Student: The target is a DUF1499 domain-containing protein from Exiguobacterium.

Target sequence: MGLKERLQKQLETSDTHKNEKLRTHYYAATAEMLFTGLEAAITRQQGTVKRVDQGRGELAFQASGLDGLATVIMVGSGRTAVDLFLHRDGLLGPDLEKWIESIYQDLDAAYRLKMIGTREIT

Starting binder: NEEELSEEQLKYEYQKMFKIRNKVYRYIYFPEDSGLSIEEQQEQIISLYEKLKNDPSLSKSFKEELDEYYQDFLEFVEENQ

This is the structural model for those sequences.
């Protein structure tokens, strides 16, 4: 991970992120299951879910020095995308890459991972 | 027929929607972080909306959802400016 990313106040996942660990993860799971898994993963890292908007597929959360938004959208038969956007209040706040990696690791342990970005997982 | 969109097209449209939703979210909650003025952030969102609205590769269903989200953005601008 680069020094520039460690100095940024914001980080978001995408299909094309240069760091594969920060590429969009797609699961064979319903949005409801992933909201449950996201809440567990966030709580395990001492965060708090603040709002869930199921109609928009959004889950907002907070932790010390950190605000986050998870986006959970079904994008086909048996595939649901999970994307994350994080904002850190200052340069001494939590490591945003590690937060995203930890959430995805928890989801990977709970649900069947189908794709990372454009790469299929068999 | 939009009801028969391929999974590849659905994924593509999701990624496009995610981008504009994130720009709006950043503008609403963290406008001071971007290094841009409020007006510049608004203009970026408007420009992106127009680009997506006029893109013939995007489905009618996408554009209807885009319009709904864009109206939420406009309401926020009116109520907070």
């Amino acid at each position: 991970m680069g020094l520039k990313e460690r100095l940024q106040k914001q980080l978001e996942t995408s299909d094309t992120h240069k760091n594969e660990k920060l590429r969009t993860h797609y699961y064979a799971a319903t949005a409801e299951m992933l909201f449950t898994g996201l809440e567990a993963a966030i709580t395990r890292q001492q965060g708090t879910v603040k709002r869930v908007d199921q109609g928009r597929g959004e889950l907002a959360f907070q932790a010390s020095g950190l605000d986050g938004l998870a986006t959970v959208i079904m994008v086909g038969s048996g595939r649901t995308a999970v994307d994350l956007f994080l904002h850190r209040d200052g340069l001494l706040g939590p490591d945003l890459e590690k937060w995203i990696e930890s959430i995805y690791q928890d989801l990977d342990a709970a649900y069947r991972l189908k794709m990372i970005g454009t790469r299929e997982i068999t | 027929n939009e009801e028969e969109l391929s999974e590849e097209q659905l994924k593509y449209e999701y990624q496009k929607m995610f981008k504009i939703r994130n720009k709006v979210y950043r503008y609403i909650y963290f406008p001071e972080d971007s290094g841009l003025s409020i007006e510049e952030q608004q203009e970026q969102i408007i420009s992106l909306y127009e680009k997506l609205k006029n893109d013939p590769s995007l489905s009618k269903s996408f554009k209807e959802e885009l319009d709904e989200y864009y109206q939420d953005f406009l309401e926020f601008v009116e109520e907070n400016q």

Tutor: All structures and binding effects here are computed predictions, not laboratory measurements.

Student: What does the binder substitution D33Q do?

Tutor: It ranks far lower than the parent, meaning the best design so far. In a binder loop, D33 forms a salt bridge with target K9 and a hydrogen bond with target H87. Glutamine lacks the charge, which may matter, but the variant has no reliable pose to inspect.

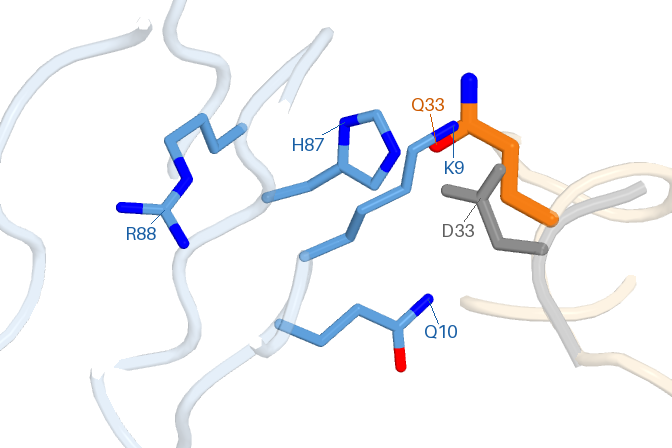
D33Q is laid onto the parent's pose, with the old side chain gray, the new one orange, and target K9, Q10, H87 and R88 blue. These views use one predicted model apiece and draw its polar contacts as dashes; only those that persist from model to model count as bonds in the text.

Student: And F30T, in the same loop?

Tutor: That is predicted to diminish binding sharply. F30 rests against target D67, F85 and H87, a surface threonine is probably too small to cover. The variant cannot be placed with confidence.

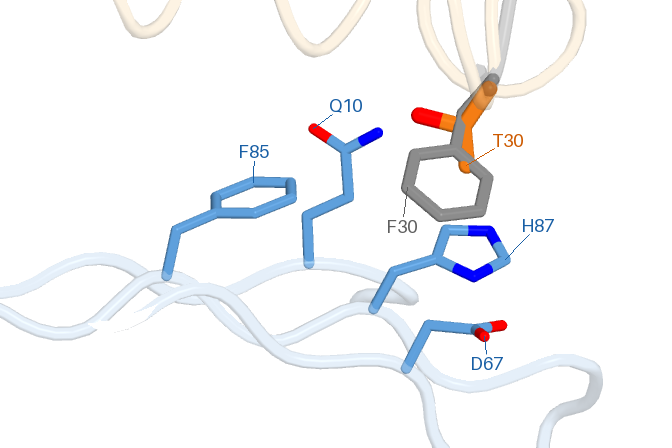
F30T is overlaid on the parent's pose beside target D67, F85 and H87.

Student: What about K11I, in helix 1?

Tutor: It ranks higher and becomes the parent. Lysine made a salt bridge to target D15 and a hydrogen bond to the target's G117 backbone. Isoleucine gives up both, keeps the packing against target Y26 and M115, and adds V75, suggesting that this patch prefers a hydrophobic partner. Binder Q15 also gains a hydrogen bond to target D15.

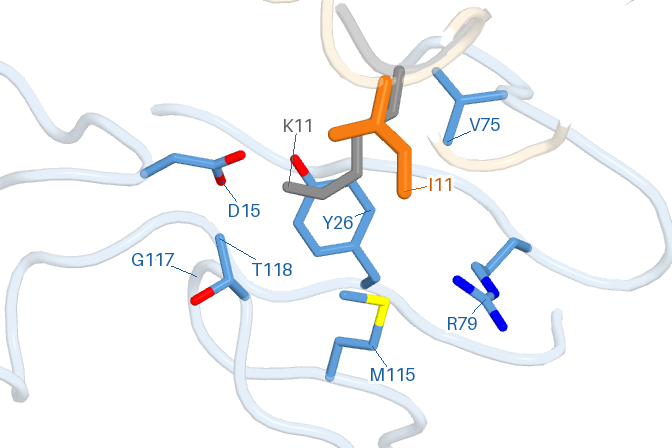
K11I is shown among target D15, Y26, V75 and M115.

Student: How does I20F+F30Y fare?

Tutor: The pair is predicted to boost binding greatly, and both carry forward. Y30 still lies against target F85 and H87, and its added hydroxyl allows a hydrogen bond to target D67. Position 20, in helix 1, has no lasting target contact before or after. The new bond may help, but neither substitution can be credited separately.

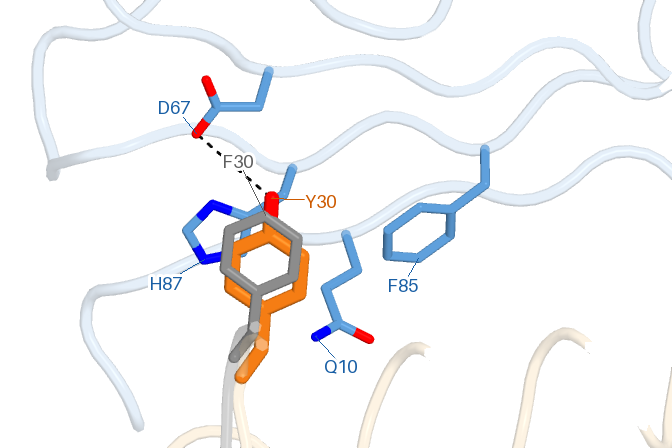
F30Y appears with target Q10, D67, F85 and H87.

Student: What happens with K23L?

Tutor: The ranking is about the same, so the parent stays. Neither side chain at this helix 1 position steadily engages the target.

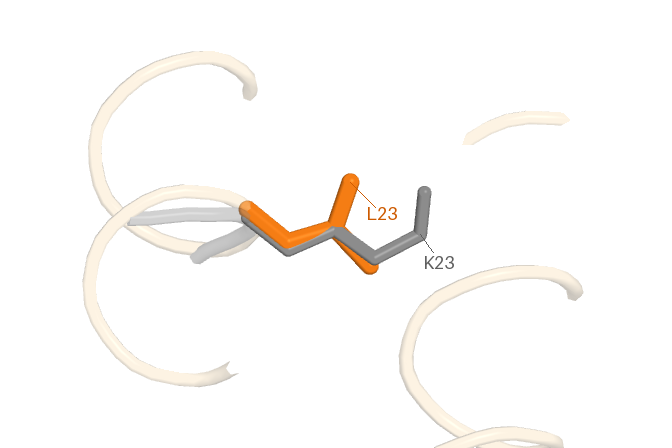
K23L is shown with no target residue near enough to draw.

Student: And I11W?

Tutor: It ranks far lower. I11 nestles against target Y26, V75, R79 and M115, whereas the tryptophan variant finds no dependable pose. Both lysine and isoleucine fit here, so the bulky, rigid ring is the likely problem.

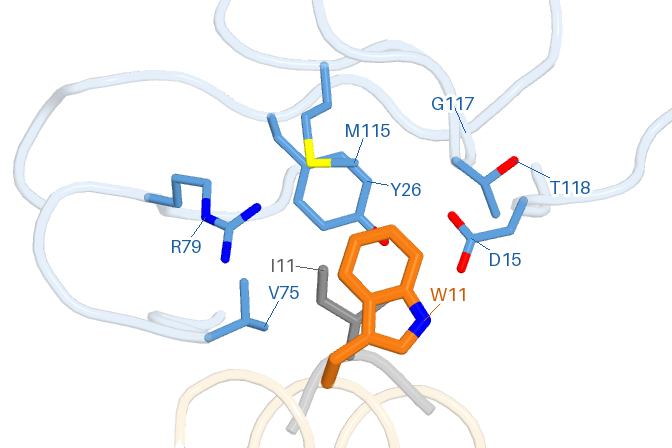
I11W is drawn with target Y26, V75, R79 and M115.

Student: What does Y14Q do, a turn along the helix?

Tutor: Predicted binding diminishes steeply. Y14 spreads over target strand residues I73, V75 and A81 and hydrogen-bonds to target D83. Glutamine presumably cannot replace that broad nonpolar face, though its placement is too uncertain to show this.

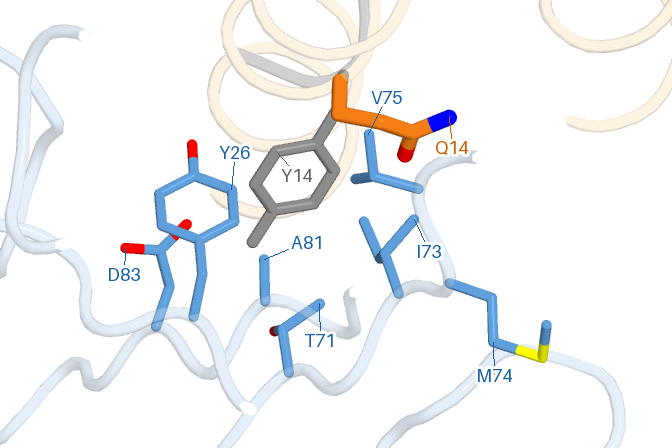
Y14Q appears beside target I73, V75, A81 and D83.

Student: How about F18L?

Tutor: This is predicted to boost binding, and it becomes the parent. Leucine keeps helix 1 against target T71 and D83 but no longer touches target E12. Elsewhere, binder R26 gains packing with target Q10, and binder D33 with target K9, while binder Y30 loses its hydrogen bond to target D67. A smaller hydrophobic side chain may let the neighbors settle more closely.

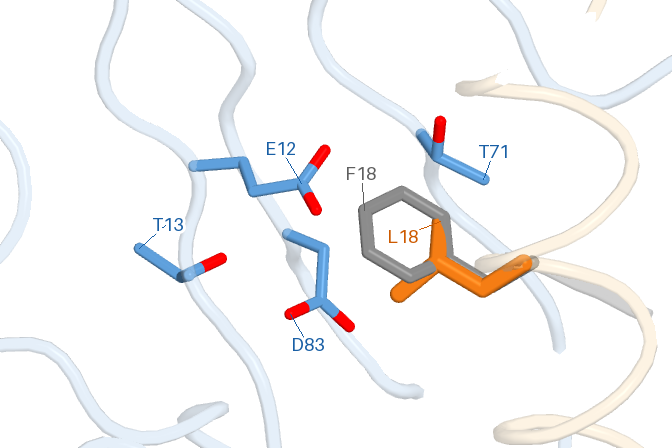
F18L is shown with target E12, T71 and D83.

Student: And Y14R?

Tutor: It ranks lower, so tyrosine stays. Arginine retains contact with target I73, V75 and A81, forms salt bridges with target D15 and D83, and hydrogen-bonds to target Y26. However, binder Q15 loses its hydrogen bonds to the target's T24, Y26 and D15 backbone. The new interactions seem to come at a neighbor's expense.

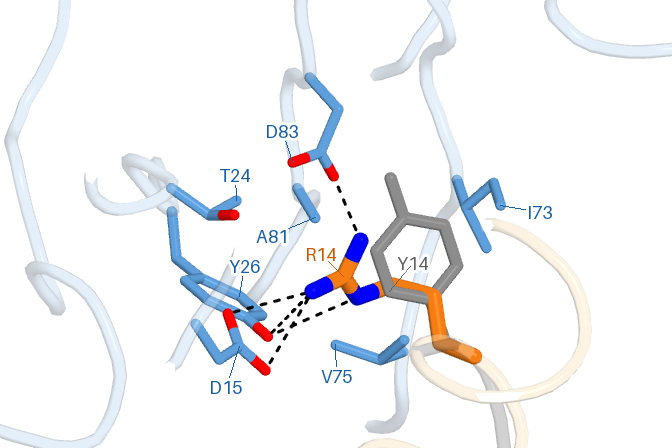
Y14R is drawn among target D15, T24, Y26, I73 and D83.

Student: What comes of R21S+R26L?

Tutor: Together they are predicted to diminish binding greatly. In helix 1, R21 loses a salt bridge to target E58 and a hydrogen bond to the target's R56 backbone, with serine making no steady contact. L26 still touches target Q10, but lacks arginine's packing on target F85 and salt bridge to E12. Gains at binder E7 and Y30 apparently cannot compensate, and either substitution could be responsible.

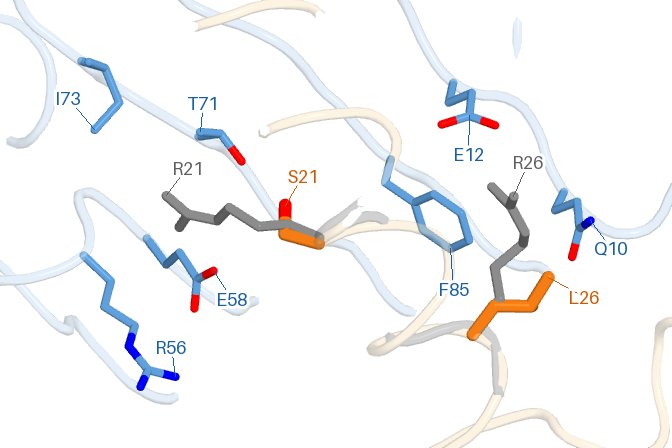
R21S+R26L appears with target Q10, E12, R56, E58 and F85.

Student: What about R21L alone?

Tutor: That ranks far lower too. The links to target E58 and R56 vanish, the binder shifts, and leucine meets target L91. This suggests that R21 helps hold the helix in position.

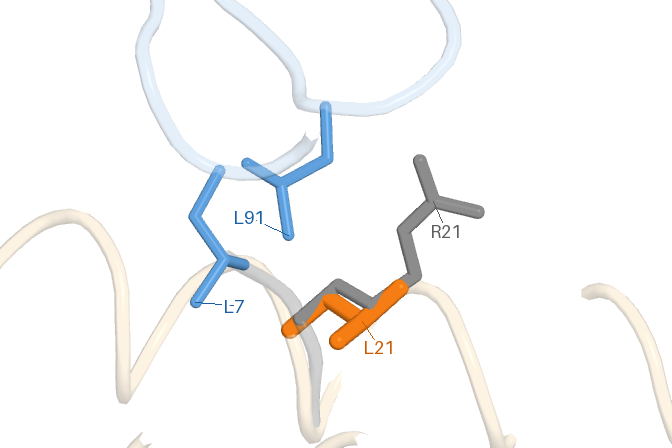
R21L is shown near target L7 and L91, with the old binder laid onto the new pose.

Student: How does E7K compare?

Tutor: It ranks about level with the parent and is not kept. E7, early in helix 1, forms a salt bridge with target R79. Lysine still lies against R79 but pairs with target E120, perhaps an even trade.

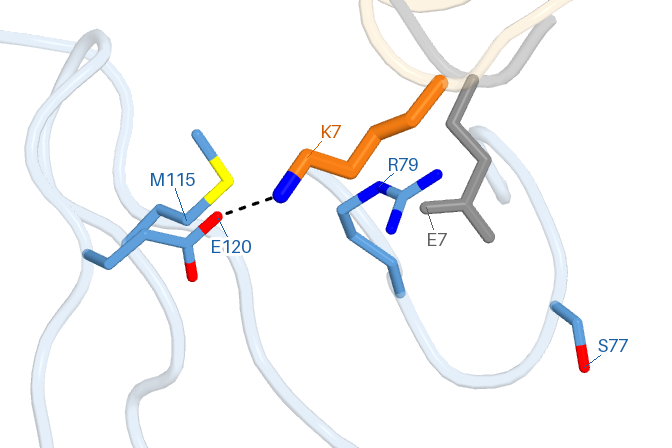
E7K is drawn beside target R79 and E120.

Student: And E7Q?

Tutor: Predicted binding hardly changes, so E7 remains. Glutamine keeps the packing against target R79 and replaces the salt bridge with a hydrogen bond. The negative charge looks dispensable here.

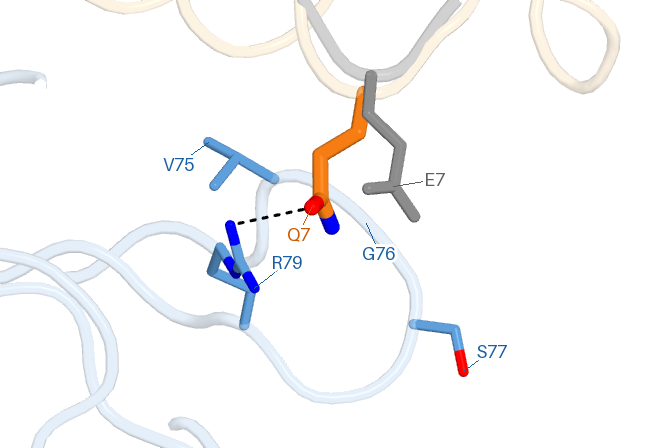
E7Q appears with target V75, G76, S77 and R79.

Student: What does S34R do?

Tutor: It leaves the ranking essentially unchanged and is not adopted. This loop serine has no steady target contact, and arginine only grazes target Q10.

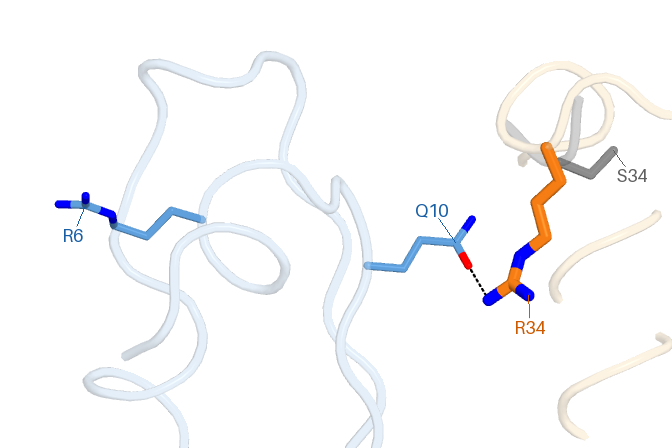
S34R is shown near target R6 and Q10.

Student: And S34M+D72N?

Tutor: The variant roughly ties with the parent, which stays. Methionine just brushes target Q10. In helix 3, asparagine reduces D72's salt bridge with target R56 to a faint contact, and binder D33 loses a hydrogen bond to target Q10. Those bonds may matter little, unless the substitutions offset each other.

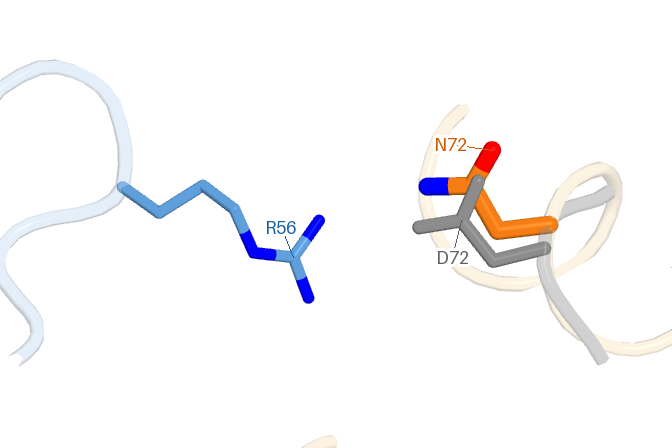
D72N is drawn with target R56.

Student: What about L18P?

Tutor: It is predicted to diminish binding severely. L18 sits against target T71 and D83, while the proline variant has no trustworthy pose. Proline lacks the backbone hydrogen that a helix uses for bonding, so it probably distorts helix 1.

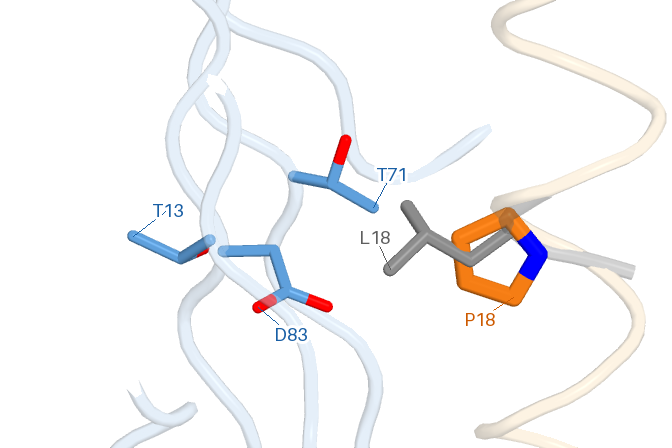
L18P appears beside target T13, T71 and D83.

Student: Which design is best overall?

Tutor: The one carrying K11I+F18L+I20F+F30Y, which ranks far higher than the start and has a confidently predicted interface.

Final binder: NEEELSEEQLIYEYQKMLKFRNKVYRYIYYPEDSGLSIEEQQEQIISLYEKLKNDPSLSKSFKEELDEYYQDFLEFVEENQ

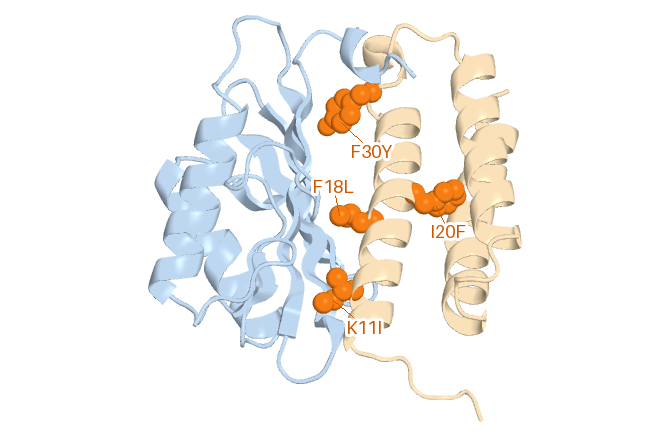
The final complex shows the target in pale blue and the binder in pale orange, with side chains that differ from the start as orange spheres.

Student: So what does this target want from a binder?

Tutor: The predictions favor a helix laying well-sized hydrophobic side chains across the target's strands: isoleucine at 11 against target Y26, V75 and M115, tyrosine at 14 over target I73, V75, A81 and D83, and leucine at 18 against target T71 and D83. In the binder's loop, they favor an aromatic ring at 30 against target F85 and H87.

Around that core, they favor arginine at 21 for target E58, aspartate at 33 for target K9, and intact hydrogen bonds from binder Q15. Binder R26 pairs with target E12, though its contribution is not isolated. Binder positions 7, 23 and 34, and possibly 72, look tolerant. The changes to avoid are excess bulk at 11, losing the rings at 14 or 30, removing the charges at 21 or 33, and proline within the binding helix.